# Nanobody substitutions at the interface with BRE1A

The target was the E3 ubiquitin-protein ligase BRE1A.

Target sequence: GPLGSDEILMEEIKDYKARLTCPCCNMRKKDAVLTKCFHVFCFECVKTRYDTRQRKCPKCNAAFGANDFHRIYIG

Starting nanobody, numbered sequentially along the chain: EVQLVESGGGLVQAGDSLRLSCTASGRISSDSYMAWFRQAPGKEREFVSVIAELIHFTDYADSVRGRFSISADSAKNTVYLQMNSLKPEDTAVYYCAVTLDFERGGGTESGGWDHWGQGTQVTVSS

The predicted pose of the binder on its target:
């Protein structure tokens, strides 16, 4: 059946949390930005890709180097 | 849908300052990127500056770093570009752009941006 008001609010909160969660790991919060494409991930996923020489944005495949990512804070 | 209106352009002398404004209408979420690009005659549109308030992120093209400052007033849906120490090479049409959330990115290339304003002319005489 149709969702009640509490269910609608919970769905909105779930959607907001998903937008703040790293799309690579689906676990950690977004806290890094790739400065050539402005896509955002968790720092661990970006750093791991840098360290393992998989140095392309997971979203758009743009290449990034050591100076092309840094930490951010949401809030 | 989203409309962007730039203002504040004009004719100034080298060394002067200008402040550009870009006001958005329609739905703009807190996780939007807003940016300034510029295009001089005969050149491609180039990135100038970007702000994303939710993630506390600003960035600048090297050619303007230290002279230009981007800021936002989210209560007014407005982004500002403070341009100090203007040079003749800063002469261009300045465009405001928005990408509706940071999942969409944007990047320093103009092709990554969803919505554009009409532009405002800045002319810096020597």

All structures and binding effects were predicted by computer, and none was measured.

## Around target C37 and F38

Step 1. Y33L in CDR1, compared with the starting design as the reference, was predicted to reduce affinity. The binder's Y33 had rested against target F38 and hydrogen-bonded to its backbone. The variant could not be placed reliably, but leucine lacks both the ring and the hydroxyl, which probably explained the loss.

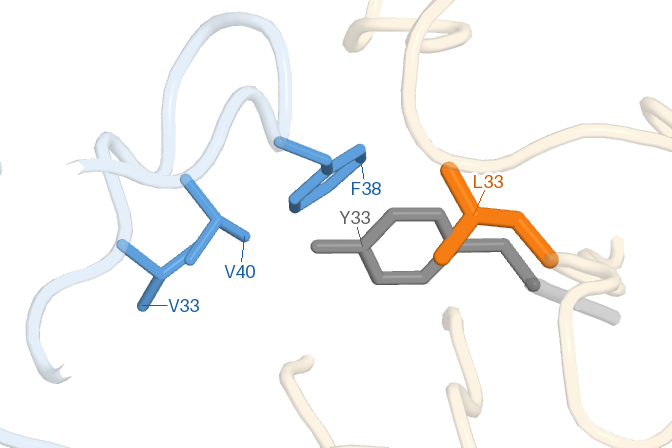
Y33L beside target V33, F38 and V40, with the old side chain in gray, the new one in orange and the target's residues in blue. The close-ups each come from a single predicted structure, whose polar contacts are dashed; a bond that most other predictions lack is treated as absent in the text.

Step 2. Binding was modelled for G105F in CDR3, which hurt it. The glycine had only grazed target C37, F38 and H39, and the variant had no dependable pose. A large ring may have crowded the loop or restricted its backbone.

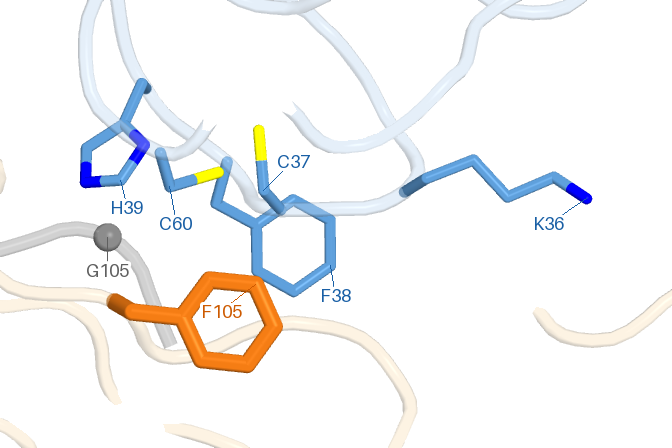
G105F with target K36, C37, F38, H39 and C60.

Step 3. With G107L in CDR3, binding was expected to fall far below the reference. The binder's G107 had formed a main-chain hydrogen bond with target C37, and the variant's position was uncertain. Such bonds bring two backbones close together, which probably left little room for a side chain.

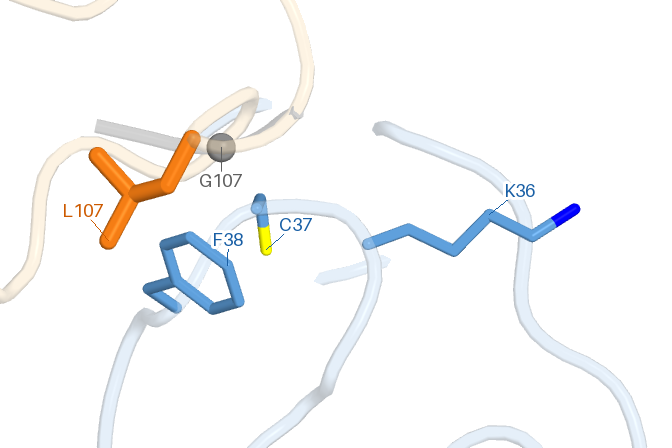
G107L laid onto the earlier design's pose, with target K36, C37 and F38.

## CDR2 and the target's C-terminal residues

Step 4. The predicted effect of L54I + G105D was to reduce binding. In CDR2, L54 had lain against target I74 and bonded backbone to backbone with target G75, while G105 in CDR3 had made only glancing contact. No trustworthy pose emerged, and the cost could not be divided between the two substitutions.

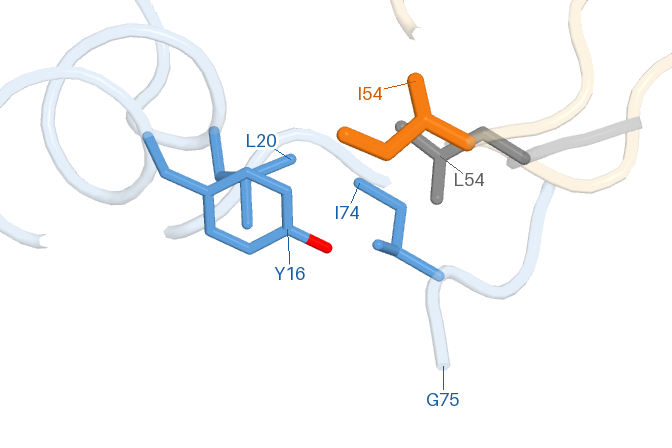
L54I with target Y16, L20, I74 and G75.

Step 5. I55L in CDR2 was predicted to enhance affinity greatly, and it became the reference. Leucine touched the same target residues as isoleucine had, I72 and I74. Nearby, the binder's F57 moved from target H70 to I72, and its E103 exchanged a salt bridge with target K59 for one with R19.

Leucine branches one carbon farther from the backbone, which may have let CDR2 settle better on this hydrophobic patch. The contacts alone did not account for so large a gain.

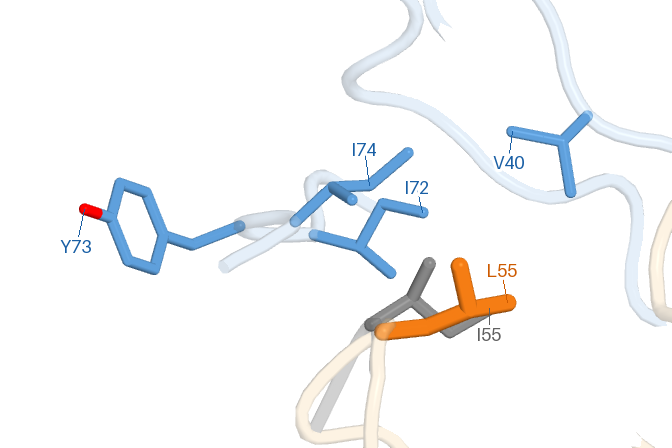
I55L with target V40, I72, Y73 and I74.

## CDR3 from target R19 to K36

Step 6. Binding was modelled for F102W, which weakened it relative to the I55L reference. The binder's F102 had sat against target V40, whereas tryptophan met target I74 instead. The neighbouring binder residue E103 lost both its packing and its salt bridge with target R19. The larger ring seemed to fit differently and unsettle the loop.

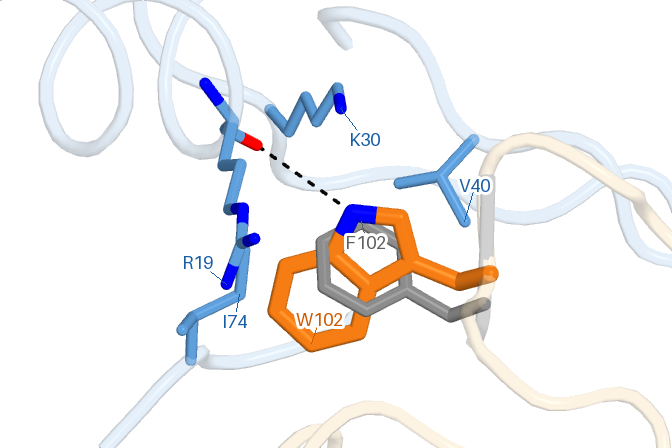
F102W with target R19, K30, V40 and I74.

Step 7. With F102L, binding was expected to decrease. Leucine gave up the contact with target V40 and only brushed target F38 and H39. The binder's E103 gained a backbone hydrogen bond to target H39 but again lost its hold on R19. Taken with step 6, this suggested that position 102 needed a particular size and shape, beyond being hydrophobic.

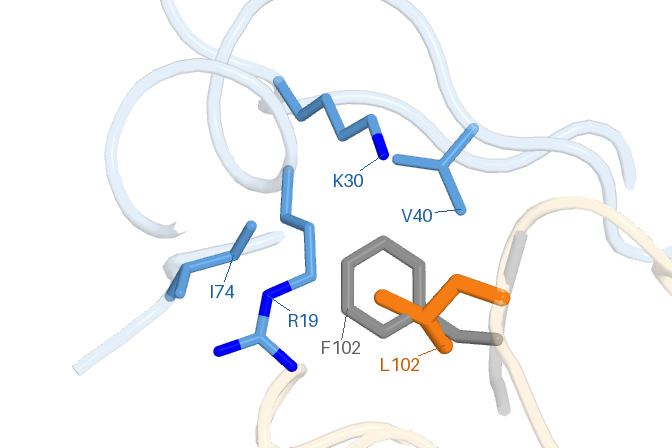
F102L with target R19, K30, V40 and I74.

Step 8. The modelled effect of E103D + G105P was a reduction in binding. The binder's E103 had formed salt bridges with target R19 and K30 and a backbone hydrogen bond to K59. The shorter aspartate had only a backbone hydrogen bond to target H39, while the new proline pressed against target F38 and H39.

CDR2 also shifted: L54 left target I74 and G75 for L20, and L55 lost target I72. Contacts gained elsewhere, such as binder F102 against target R19, apparently did not compensate. Neither substitution could be blamed alone.

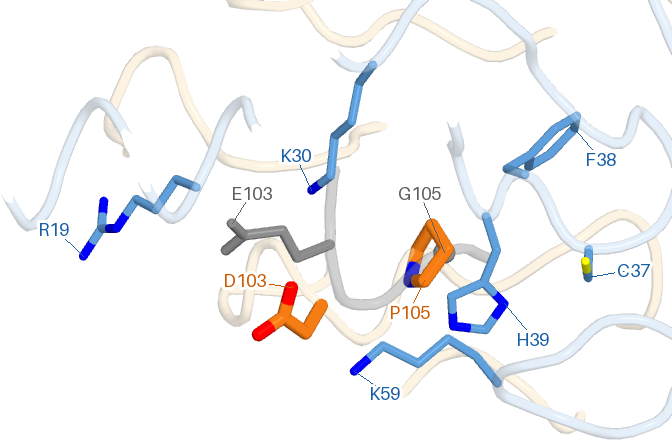
E103D + G105P with target R19, K30, C37, F38, H39 and K59.

Step 9. G107Y was predicted to reduce affinity sharply. Glycine had supplied the main-chain bond to target C37, and the tyrosine variant found no convincing placement. An aromatic side chain thus fared as poorly as leucine had, consistent with a lack of space.

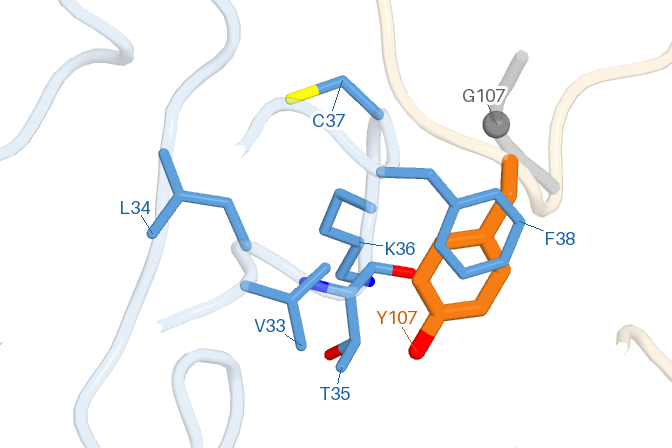
G107Y laid onto the earlier design's pose, with target V33, L34, T35, K36, C37 and F38.

Step 10. Binding was modelled for L55F + E103Y, which hurt it badly. The pair replaced the CDR2 leucine lying on target I72 and I74 and the CDR3 glutamate bridging target R19 and K30. The resulting pose was unreliable. Added bulk at 55, lost charge at 103, or both could have been responsible.

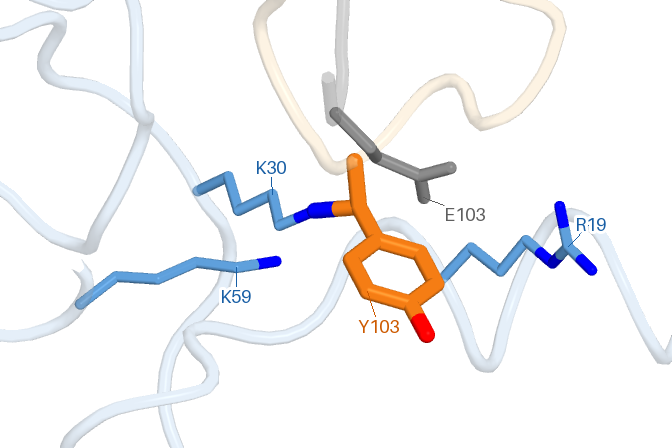
E103Y with target R19, K30 and K59.

Step 11. With T108I, binding was expected to increase, and the substitution joined I55L in the reference. Isoleucine kept threonine's main-chain hydrogen bond with target K36 and added packing against that residue. Lysine has a long hydrocarbon stem, which plausibly suited a nonpolar neighbour. The gain came despite the loss of backbone hydrogen bonds from binder E103 to target K59 and from binder G107 to target C37.

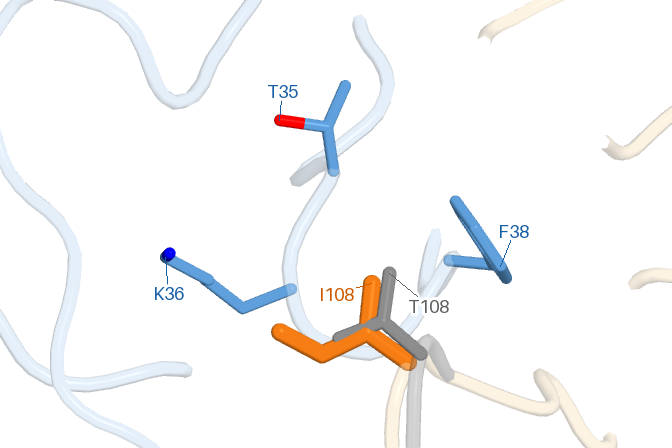
T108I with target T35, K36 and F38.

## The flanks near target I74, R19 and C37

Step 12. The predicted effect of L54I, this time alone, was to reduce binding relative to the I55L + T108I reference. Isoleucine kept the backbone bond with target G75 but lost leucine's packing against I74 and G75. In CDR3, F102 lost target I74 and E103 lost target R19, although the loop gained contacts with target C37, F38 and H39.

Branching next to the backbone apparently suited position 54 less well. At both 54 and 55, the predictions preferred leucine to its isomer.

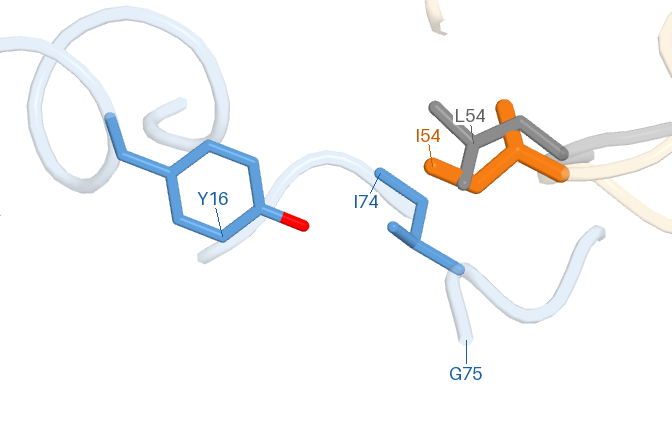
L54I with target Y16, I74 and G75.

Step 13. D31E in CDR1 was predicted to lower affinity. Glutamate preserved aspartate's salt bridge with target R19, but binder F102 lost target V40 and I74, and binder E103 no longer lay against R19. A salt bridge from E103 to target K59 and the bond from binder G107 to target C37 both returned. The longer acid may have disturbed the arrangement around R19, although the contacts gave no clear cause.

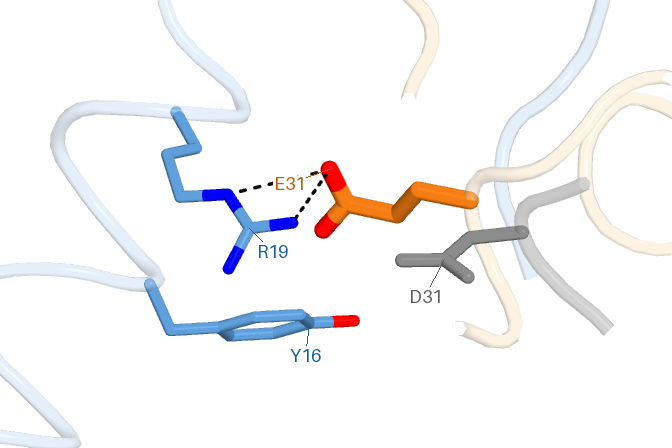
D31E with target Y16 and R19.

Step 14. Binding was modelled for G107V, which weakened it severely. In this reference, the glycine made only light contact with target K36, C37 and F38, yet the valine variant could not be positioned with confidence. Even a modest side chain was costly, suggesting that glycine mattered for its small size or backbone freedom, whether or not it bonded to C37.

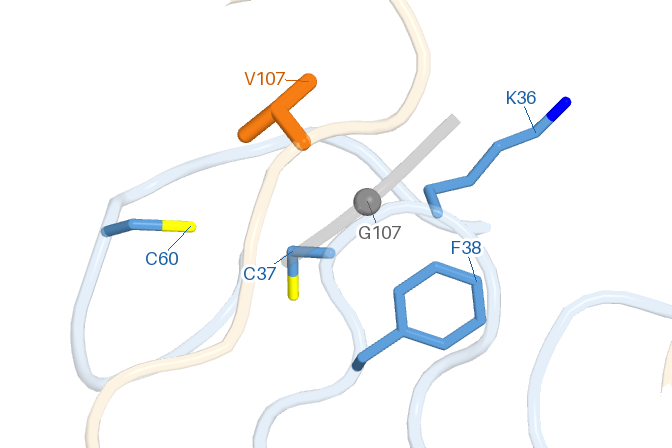
G107V with target K36, C37, F38 and C60.

Step 15. With F102Y + G106P in CDR3, binding was expected to increase, and both were carried into the reference. Tyrosine kept phenylalanine's contact with target V40, lost the one with I74, and added hydrogen bonds to target K30 and the backbone of R19. Proline traded glycine's main-chain bond with target C37 for packing against F38. Binder G107 regained its bond to C37, and binder I108 reached F38.

The hydroxyl may have anchored a ring that already fitted, and proline may have stiffened the loop in a useful shape. Neither was tried alone, so the credit belonged to the pair.

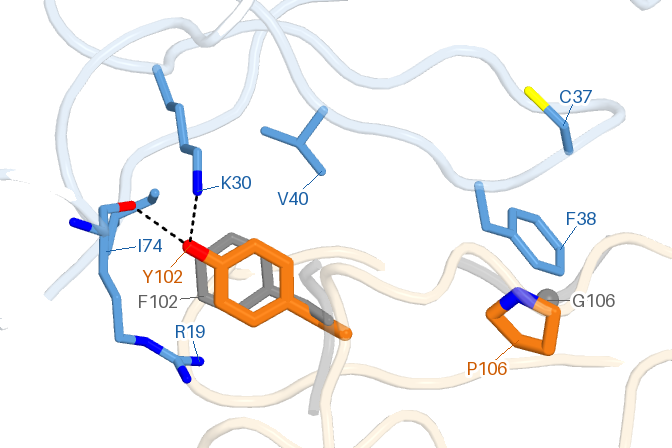
F102Y + G106P with target R19, K30, C37, F38, V40 and I74.

## The hydrophobic face around target F38 and V40

Step 16. The predicted effect of F57N in CDR2 was a steep drop in binding from the updated reference. The binder's F57 had spanned target V33, T35, F38 and I72, and the variant yielded no credible pose. A small, polar asparagine probably could not cover this largely nonpolar surface.

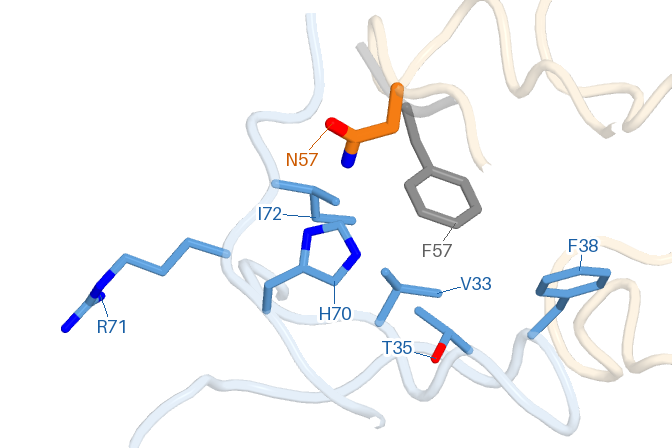
F57N laid onto the earlier design's pose, with target V33, T35, F38, H70, R71 and I72.

Step 17. Y102D was predicted to reduce affinity greatly. Tyrosine's contacts with target R19, K30 and V40 gave way to a salt bridge with target K59 and a backbone hydrogen bond to H39. The binder shifted, with its L54 losing target I74 and G75 and its L55 losing I72, although new contacts formed elsewhere. A charge pair apparently could not replace a ring seated on V40.

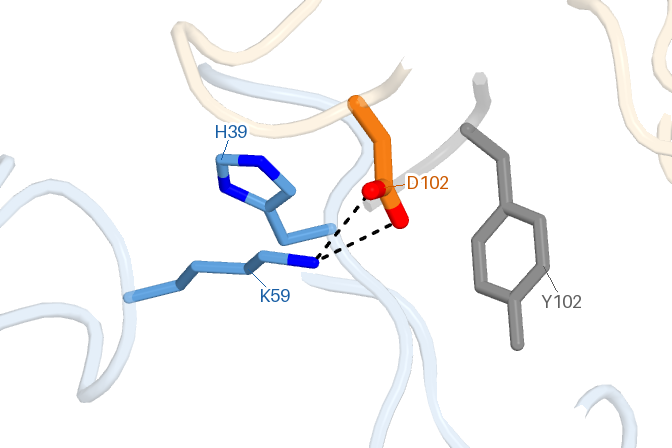
Y102D with target H39 and K59, showing the old binder laid onto the new pose.

Step 18. Binding was modelled for V50W in CDR2, which hurt it heavily. Valine had touched target F38, and tryptophan touched both F38 and target V33. Binder L55 also gained target V40, but binder F57 lost F38, L54 lost its backbone bond with target G75, and D101 lost a salt bridge with target R19. The bulky ring seemed to win its extra contact by displacing well-placed neighbours.

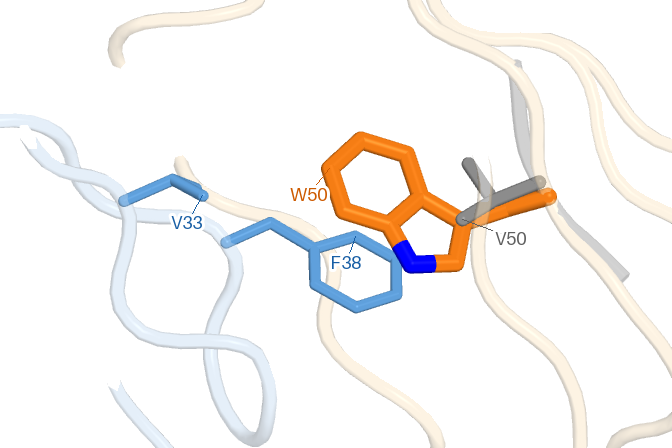
V50W with target V33 and F38.

## The whole complex

The best design overall carried I55L + F102Y + G106P + T108I. It was predicted to bind far better than the starting nanobody, with a confidently modelled interface.

Final sequence: EVQLVESGGGLVQAGDSLRLSCTASGRISSDSYMAWFRQAPGKEREFVSVIAELLHFTDYADSVRGRFSISADSAKNTVYLQMNSLKPEDTAVYYCAVTLDYERGPGIESGGWDHWGQGTQVTVSS

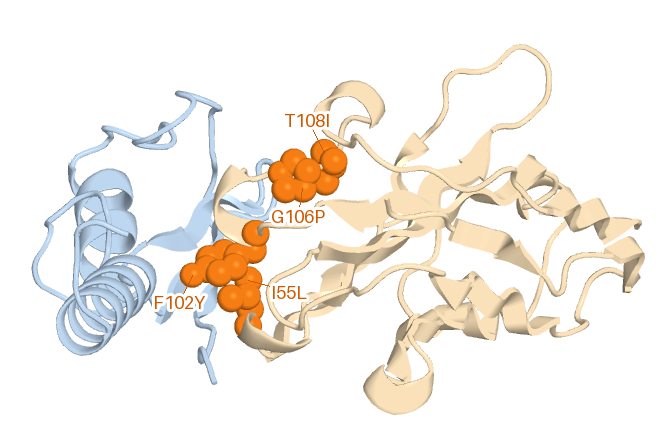
The whole final complex, with the target in pale blue, the binder in pale orange and the side chains that differ from the start as orange spheres.

## What this target wants from a binder

The predictions favored a close-fitting hydrophobic surround for target F38, supplied by binder Y33, F47, V50, F57, P106, I108 and W113. Within it, they preferred tyrosine at 33, the aromatic ring at 57 and a small side chain at 50. Along target I72 to G75, they favored leucine at binder positions 54 and 55, with hydrogen bonds from L54 and H56 to the backbone of G75.

At target R19 and K30, the best model used the binder's acids D31, D101 and E103, with aspartate preferred to glutamate at 31. Position 102 did best with a six-membered aromatic ring on target V40, as tyrosine when paired with P106. Beside target K36 and C37, the predictions favored glycine at binder position 107 and the nonpolar isoleucine at 108.

They disfavored every side chain tried at 107, extra bulk at 50, a small polar residue at 57, and tryptophan, leucine or aspartate at 102. Every variant that replaced binder G105 or E103 also fared worse, although most of these carried a second substitution. New contacts generally did not pay when they came at the expense of the binder's grip on target R19 or I72 to G75.